# A nanobody against YafO, one swap at a time

On the mRNA interferase YafO from Gammaproteobacteria, this nanobody covers a patch formed by the N-terminal strand, the C-terminal helix and tail, and neighboring loops. All structures and binding effects here are a prediction model's estimates, and none has been measured.

Target sequence: MTARVFLSEGIDWTTPGNEQLVDDFKKYVIDKKLPTSFGRDAPLNRPKDALFAGLFHLHLGDFNRHTFQYHRTSDDWLIYAKGLYDSNMYLLIDVLSPDAHKQSNNIDLVKSYIAIADKFRDTF

Starting nanobody: QLQLVESGGGLVQAGGSMRLSCAASGTISNYIVGWHRQAPGKQRELVARIGGGDTFYDDSVKGRFTISRDNTKNTVYLQMNSLKVEDTAVYYCAAVFNQKDKSGRFKIYWGQGTQVTVSS

Modelled complex:
Amino acid sequence: MTARVFLSEGIDWTTPGNEQLVDDFKKYVIDKKLPTSFGRDAPLNRPKDALFAGLFHLHLGDFNRHTFQYHRTSDDWLIYAKGLYDSNMYLLIDVLSPDAHKQSNNIDLVKSYIAIADKFRDTF
Amino acid sequence: QLQLVESGGGLVQAGGSMRLSCAASGTISNYIVGWHRQAPGKQRELVARIGGGDTFYDDSVKGRFTISRDNTKNTVYLQMNSLKVEDTAVYYCAAVFNQKDKSGRFKIYWGQGTQVTVSS
């Protein structure tokens, strides 16, 4: 089954930086290619409801190609969700930059991501 | 703005069959379309989905329900066989854009629903 990438309505994905990010993410999940701009890719698990909503944070940067992905960390994150019924379905939600770790402590922001992910996972 | 209209619901005896239709105002082949159902007091659940080159069925309906699409009529169907009282619910169709080779904005369009009642 081929992966498919959807874009949330709340962000302008047509800026040059975001267009490159979307193209890179498609390569990452469809072609299984790891861009040097992509680092640690891990569940968003604070609060716990973010984990249940299938939310992930992907570290963005200019990384050394020889550094294992898990060790590529940054304070610029792509927030995305995987489908509930089909883990090959992806929703790109937001880019947290700068200071993503600090921004992720904003509970109202993370609740907004949970709501977005829940609607997506009604069908995927 | 895509509009979806469900039809074909009604009363049927257990063991019977019924076909639901979801008529779309636009080109349905560009969408991933799902049938959902909501029984009184329960959460809405995905029953079946078609599009993106695949089909999905919830385990509770597998082998009894068949989802299909007629692109010339812009209509998605749910054929329901061997109906059980537990299948009683309002059935909704929902659609999400699925244009090949593009990352599409996630926007889900819902129909108004059609009641299915299965009597024993």

Numbering runs sequentially along each chain, without an antibody scheme. Each variant makes one swap in the incumbent, the best binder so far, and is compared with it.

## 1. R49->L

Problem: What does R49->L do in CDR2?

Solution: Predicted affinity is far lower. Arginine forms a salt bridge with target D86, hydrogen-bonds to the backbone of target T123, and rests against T123 and F124. Leucine can make neither polar link, which may explain why the variant has no reliable placement.

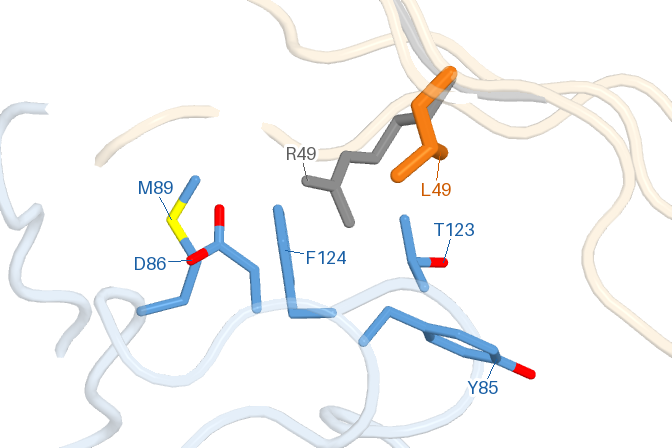
R49->L overlaid on the earlier pose, with the old side chain gray, the new one orange, and target residues including D86, T123 and F124 blue. Only one of the repeated predictions is pictured each time, with dashes for its possible hydrogen bonds; the text goes by what most predictions agree on, which may be fewer bonds.

## 2. N98->Q

Problem: How does N98->Q, a longer amide in CDR3, fare?

Solution: It ranks about the same, so asparagine stays. A hydrogen bond to target R4 gives way to packing against it, and binder Q99 loses its backbone bond to R4. Those bonds appear replaceable.

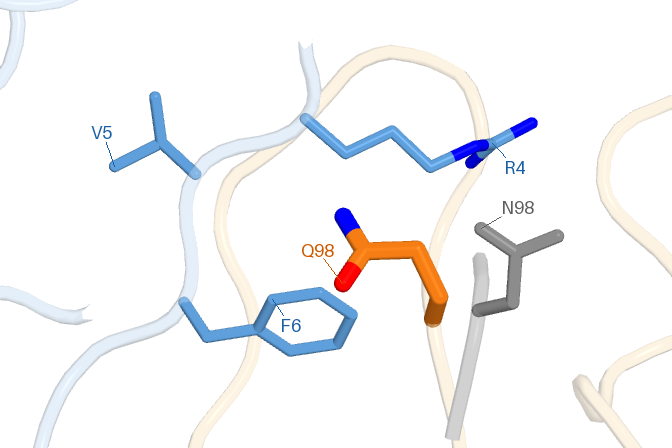
N98->Q beside target R4, V5 and F6.

## 3. R49->N

Problem: What about R49->N, a small polar option?

Solution: The calculation strongly disfavors it and finds no convincing docked arrangement. Asparagine is neutral and probably too short to span target D86 and T123 as arginine does.

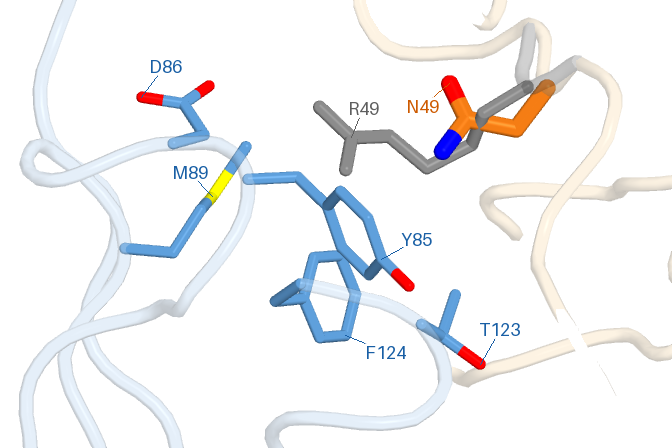
R49->N overlaid on the earlier pose, near target D86, T123 and F124.

## 4. F97->Y

Problem: Does adding a hydroxyl in CDR3 with F97->Y matter?

Solution: It ranks far worse, and the binding pose becomes uncertain. The original phenylalanine only grazes target R4 and F6, so the contacts do not explain the drop.

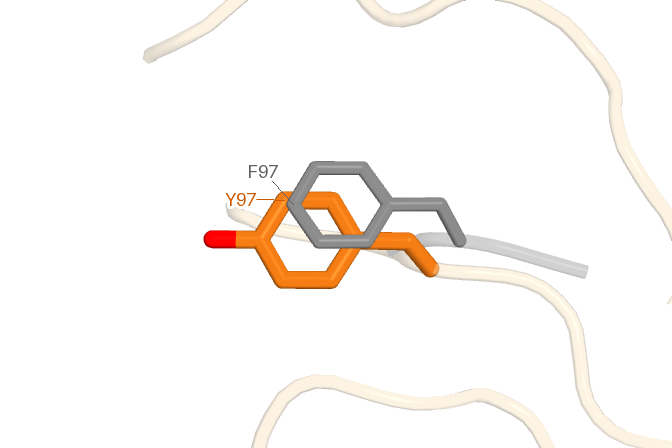
F97->Y, with no target residue close enough to draw.

## 5. G104->T

Problem: What happens when G104->T adds a side chain in CDR3?

Solution: The swap is predicted to boost binding and joins the incumbent. The backbone hydrogen bond with target L7 persists. Binder N98 gains contact with target F6, while binder Q99 and S103 lose bonds to target R4 and K26, respectively. Threonine suits extended backbones, so it may steady the pairing with the target strand.

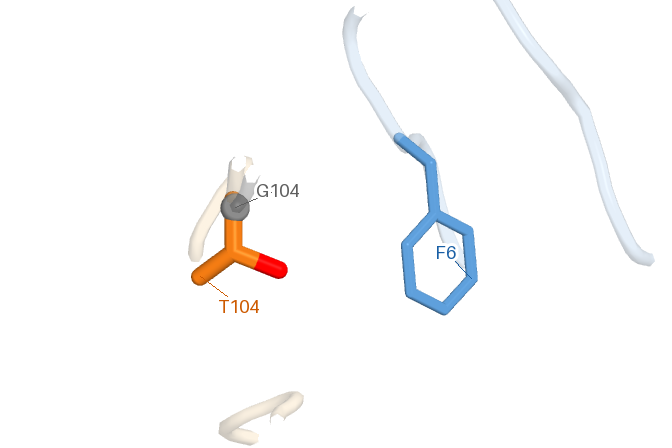
G104->T near target F6.

## 6. G52->L

Problem: How does CDR2 respond to G52->L?

Solution: Predicted affinity hardly moves, and glycine remains. Leucine lies against target R4, whereas glycine only skims M1 and R4, but the added contact brings no evident benefit.

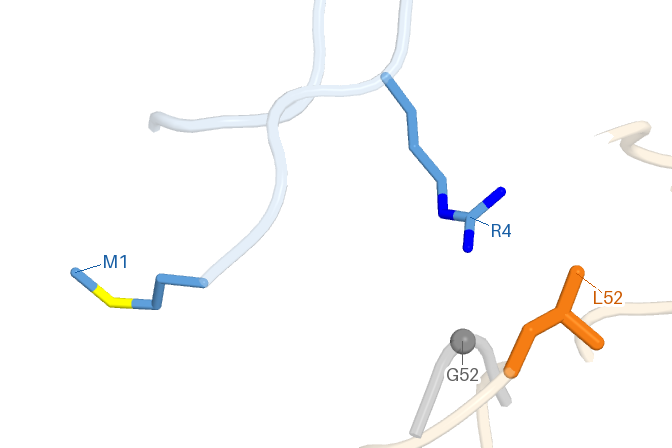
G52->L with target M1 and R4.

## 7. R49->V

Problem: Where does the branched, nonpolar R49->V rank?

Solution: Far lower, with no trustworthy pose. Valine cannot reproduce arginine's bonds to target D86 and T123, a likely shortcoming it shares with leucine.

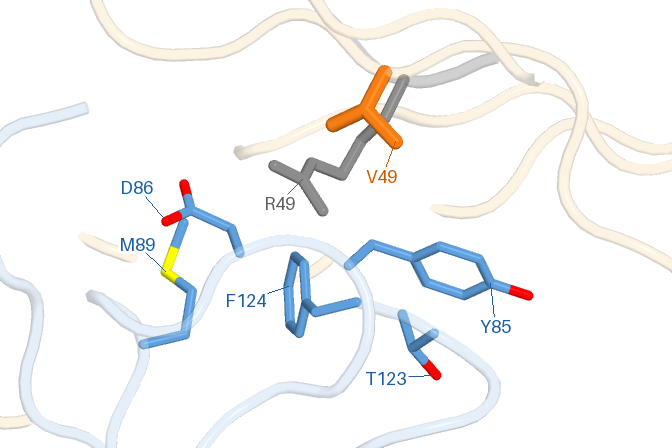
R49->V among target Y85, D86, T123 and F124.

## 8. G51->Y

Problem: What comes of placing a ring in CDR2 with G51->Y?

Solution: It is predicted to diminish binding. Glycine scarcely reaches target M1; tyrosine meets target R4, and binder R105 gains a bond to the backbone of target E9. These gains do not explain the decline, though the loop may need glycine's flexibility.

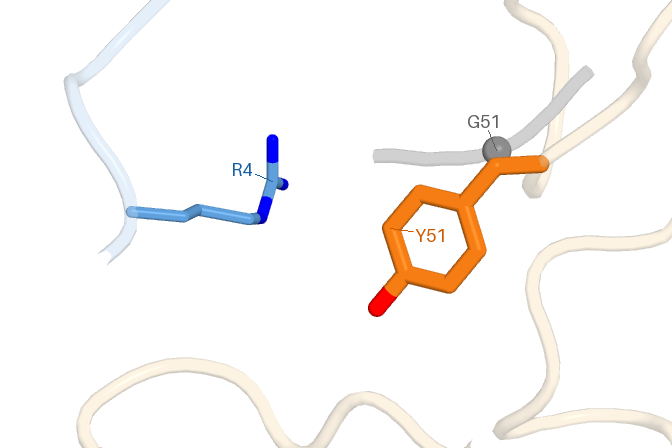
G51->Y next to target R4.

## 9. R105->I

Problem: How does R105->I, which removes a CDR3 charge, compare?

Solution: It ranks higher and becomes the incumbent. Arginine's hydrogen bonds to the backbone of target S8 and I11 are replaced by packing against L7, S8 and E9. Binder S103 gains a bond to the backbone of target V5, while binder N98 leaves target F6. A hydrophobic neighbor plausibly suits target L7.

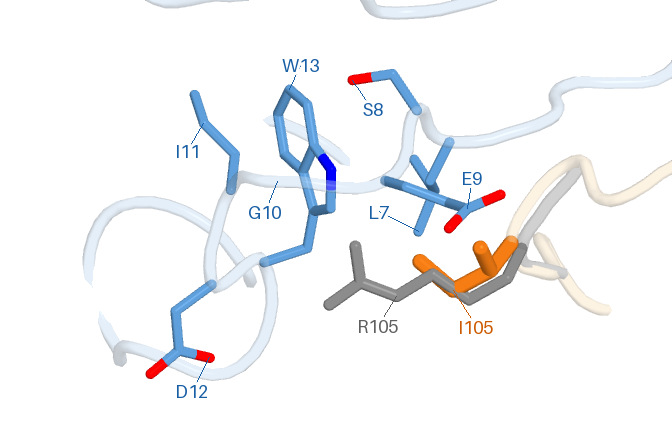
R105->I along target residues L7 through W13.

## 10. S103->P

Problem: What does proline do in CDR3, through S103->P?

Solution: The calculation favors it, and it carries forward. Serine touches target V5 and L7 and bonds to the V5 backbone. Proline gives up that bond but extends the packing to V22 and K26 on a target helix. Binder T104 now pairs with the backbone of target V5, binder N98 regains target F6, and target R4 gains contact with binder K100 while losing a bond to binder G52. The ring may both cover nonpolar surface and stiffen the loop.

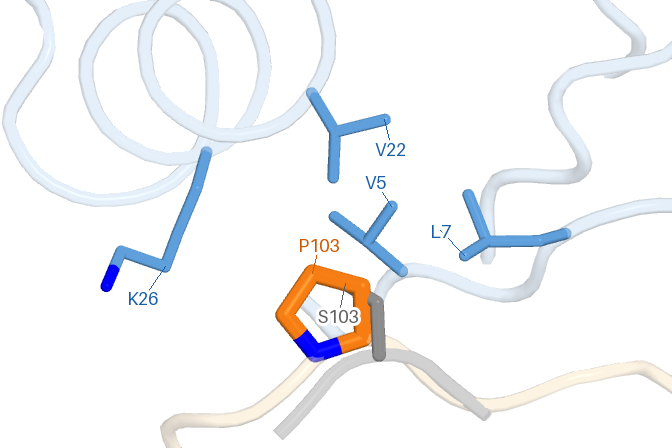
S103->P with target V5, L7, V22 and K26.

## 11. F56->L

Problem: What follows when F56->L removes a CDR2 ring?

Solution: The ranking is essentially unchanged, so phenylalanine stays. Both side chains lean on target Y85, suggesting that this contact does not require an aromatic partner.

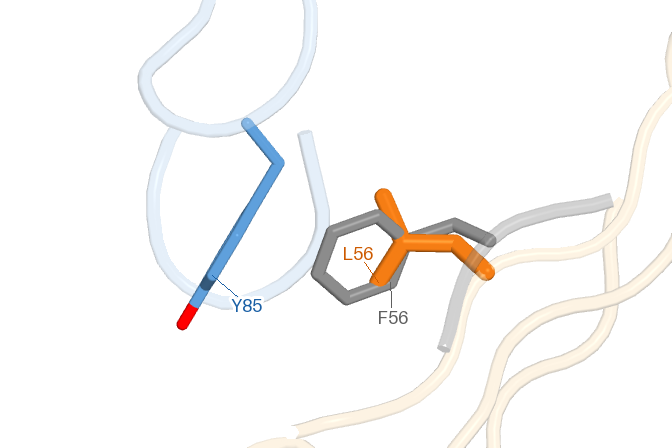
F56->L beside target Y85.

## 12. I105->L

Problem: Does shifting a branch with I105->L make a difference?

Solution: Predicted binding stays about level, and isoleucine is kept. Leucine drops the contact with target E9 but retains L7, which is probably the more important partner.

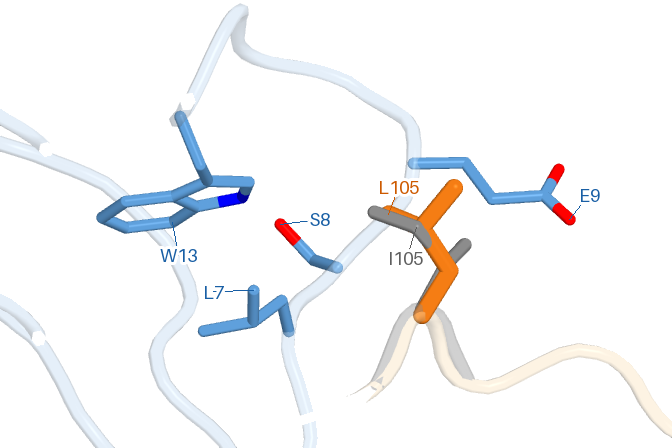
I105->L near target L7, S8, E9 and W13.

## 13. V96->D

Problem: How does V96->D fare at the base of CDR3?

Solution: Predicted affinity falls sharply. Aspartate touches target F6 and F124 just as valine does, but burying a charge against these rings likely costs hydration with little in return.

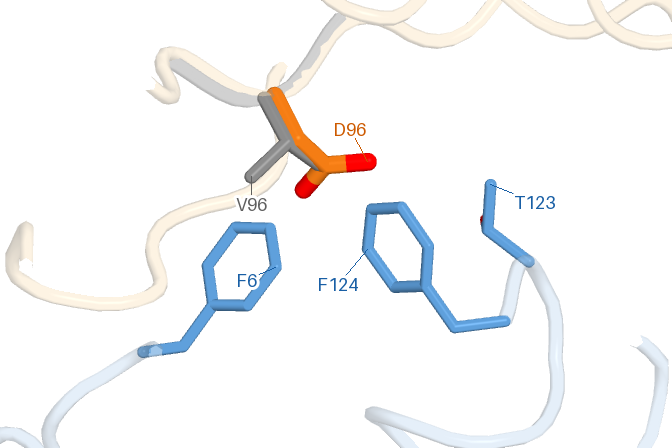
V96->D with target F6, T123 and F124.

## 14. F106->S

Problem: What is the effect of F106->S in CDR3?

Solution: It ranks much worse and cannot be placed reliably. Phenylalanine nestles among target F6, L91, K119, F120 and F124 while its backbone pairs with target L7. Serine could keep the backbone bond but would presumably leave this largely hydrophobic pocket empty.

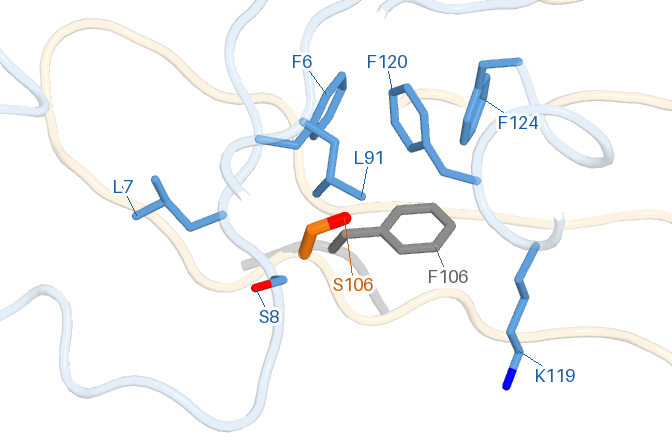
F106->S amid target F6, L91, K119, F120 and F124.

## 15. D54->Q

Problem: What does neutralizing a CDR2 acid with D54->Q do?

Solution: The calculation shows no real preference, so aspartate remains. Glutamine removes a negative charge near target D86 and touches target M1, suggesting that any repulsion is mild.

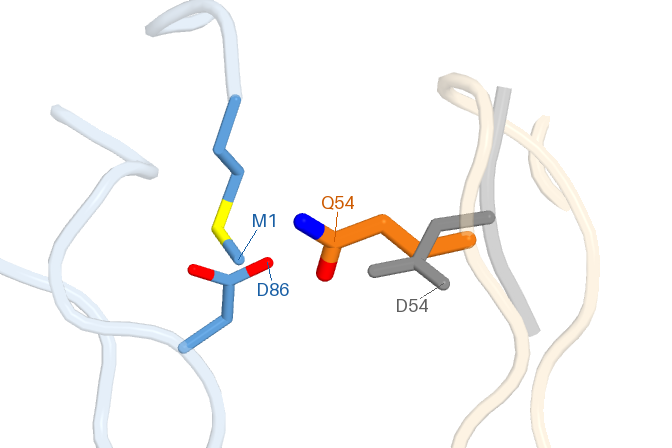
D54->Q near target M1 and D86.

## 16. N98->S

Problem: How does a shorter CDR3 side chain, N98->S, compare?

Solution: Predicted affinity is higher, making this the incumbent. Serine keeps the hydrogen bond to target R4 and contact with F6, but sheds packing on R4 and a bond to the V5 backbone. Binder K100 and I105 also lose touch with target R4 and E9, respectively. These losses leave the gain unexplained.

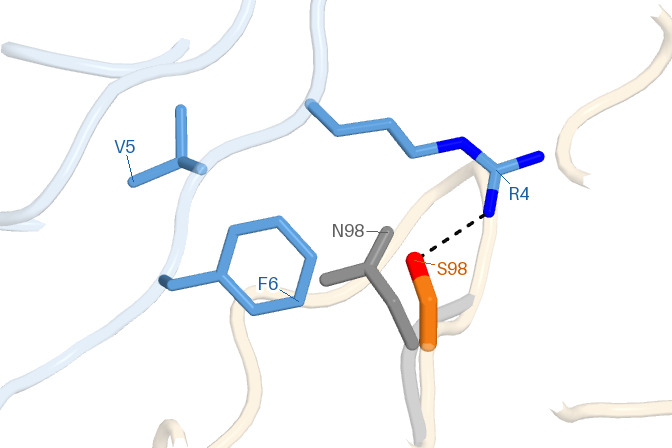
N98->S beside target R4, V5 and F6.

## 17. R49->L

Problem: How does R49->L fare alongside the altered CDR3?

Solution: It ranks lower, so arginine stays. This time a pose holds, with leucine against target M1 and F124, but the salt bridge to D86 and arginine's bond to T123 are gone. Binder I32 reaches target M1, and binder H36 trades its T123 contacts for bonds to the backbone of target D122 and T123. The altered CDR3 may cushion the loss.

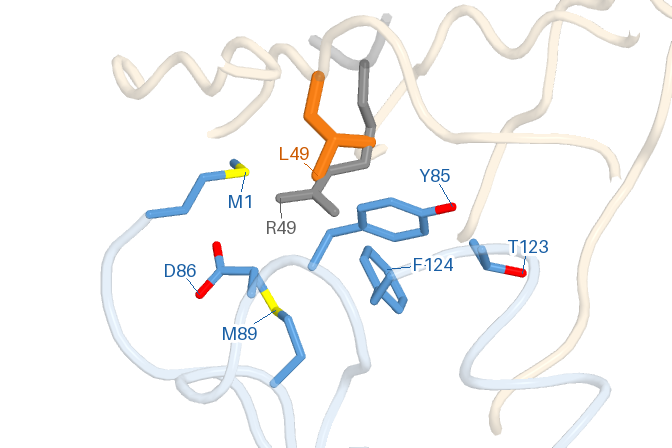
R49->L with target M1, D86, T123 and F124.

## What YafO wants from a binder

The best design is variant 16, which combines G104->T, R105->I, S103->P and N98->S. It ranks far above the start and has a confidently predicted interface.

Final sequence: QLQLVESGGGLVQAGGSMRLSCAASGTISNYIVGWHRQAPGKQRELVARIGGGDTFYDDSVKGRFTISRDNTKNTVYLQMNSLKVEDTAVYYCAAVFSQKDKPTIFKIYWGQGTQVTVSS

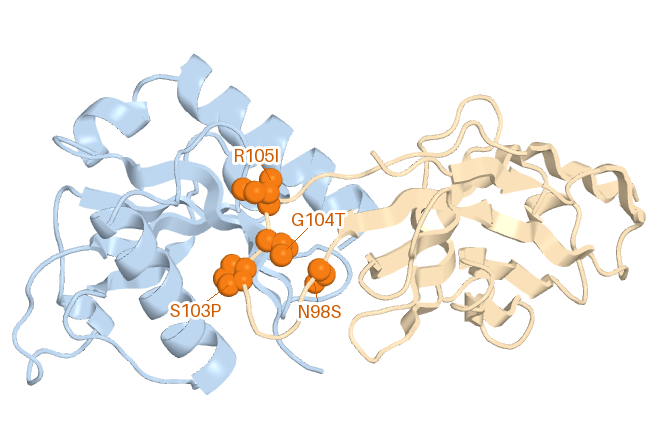
The final complex, with the target pale blue, the binder pale orange, and side chains that differ from the start as orange spheres.

The predictions favor a hydrophobic center, with binder F106 filling its pocket and V96 against target F6 and F124. Beside it, they favor arginine at binder position 49, linking target D86 and T123. Binder I32, H36, L46 and F56 complete the patch around target Y85, T123 and F124, with leucine serving about equally at 56.

Along the target's N-terminal strand, the preferred CDR3 has a small polar serine at 98, proline at 103, threonine pairing through its backbone at 104, and isoleucine or leucine at 105. In the binder, the calculations argue against replacing R49, putting an acid at 96, shrinking F106 to serine, or introducing tyrosine at 51 or 97.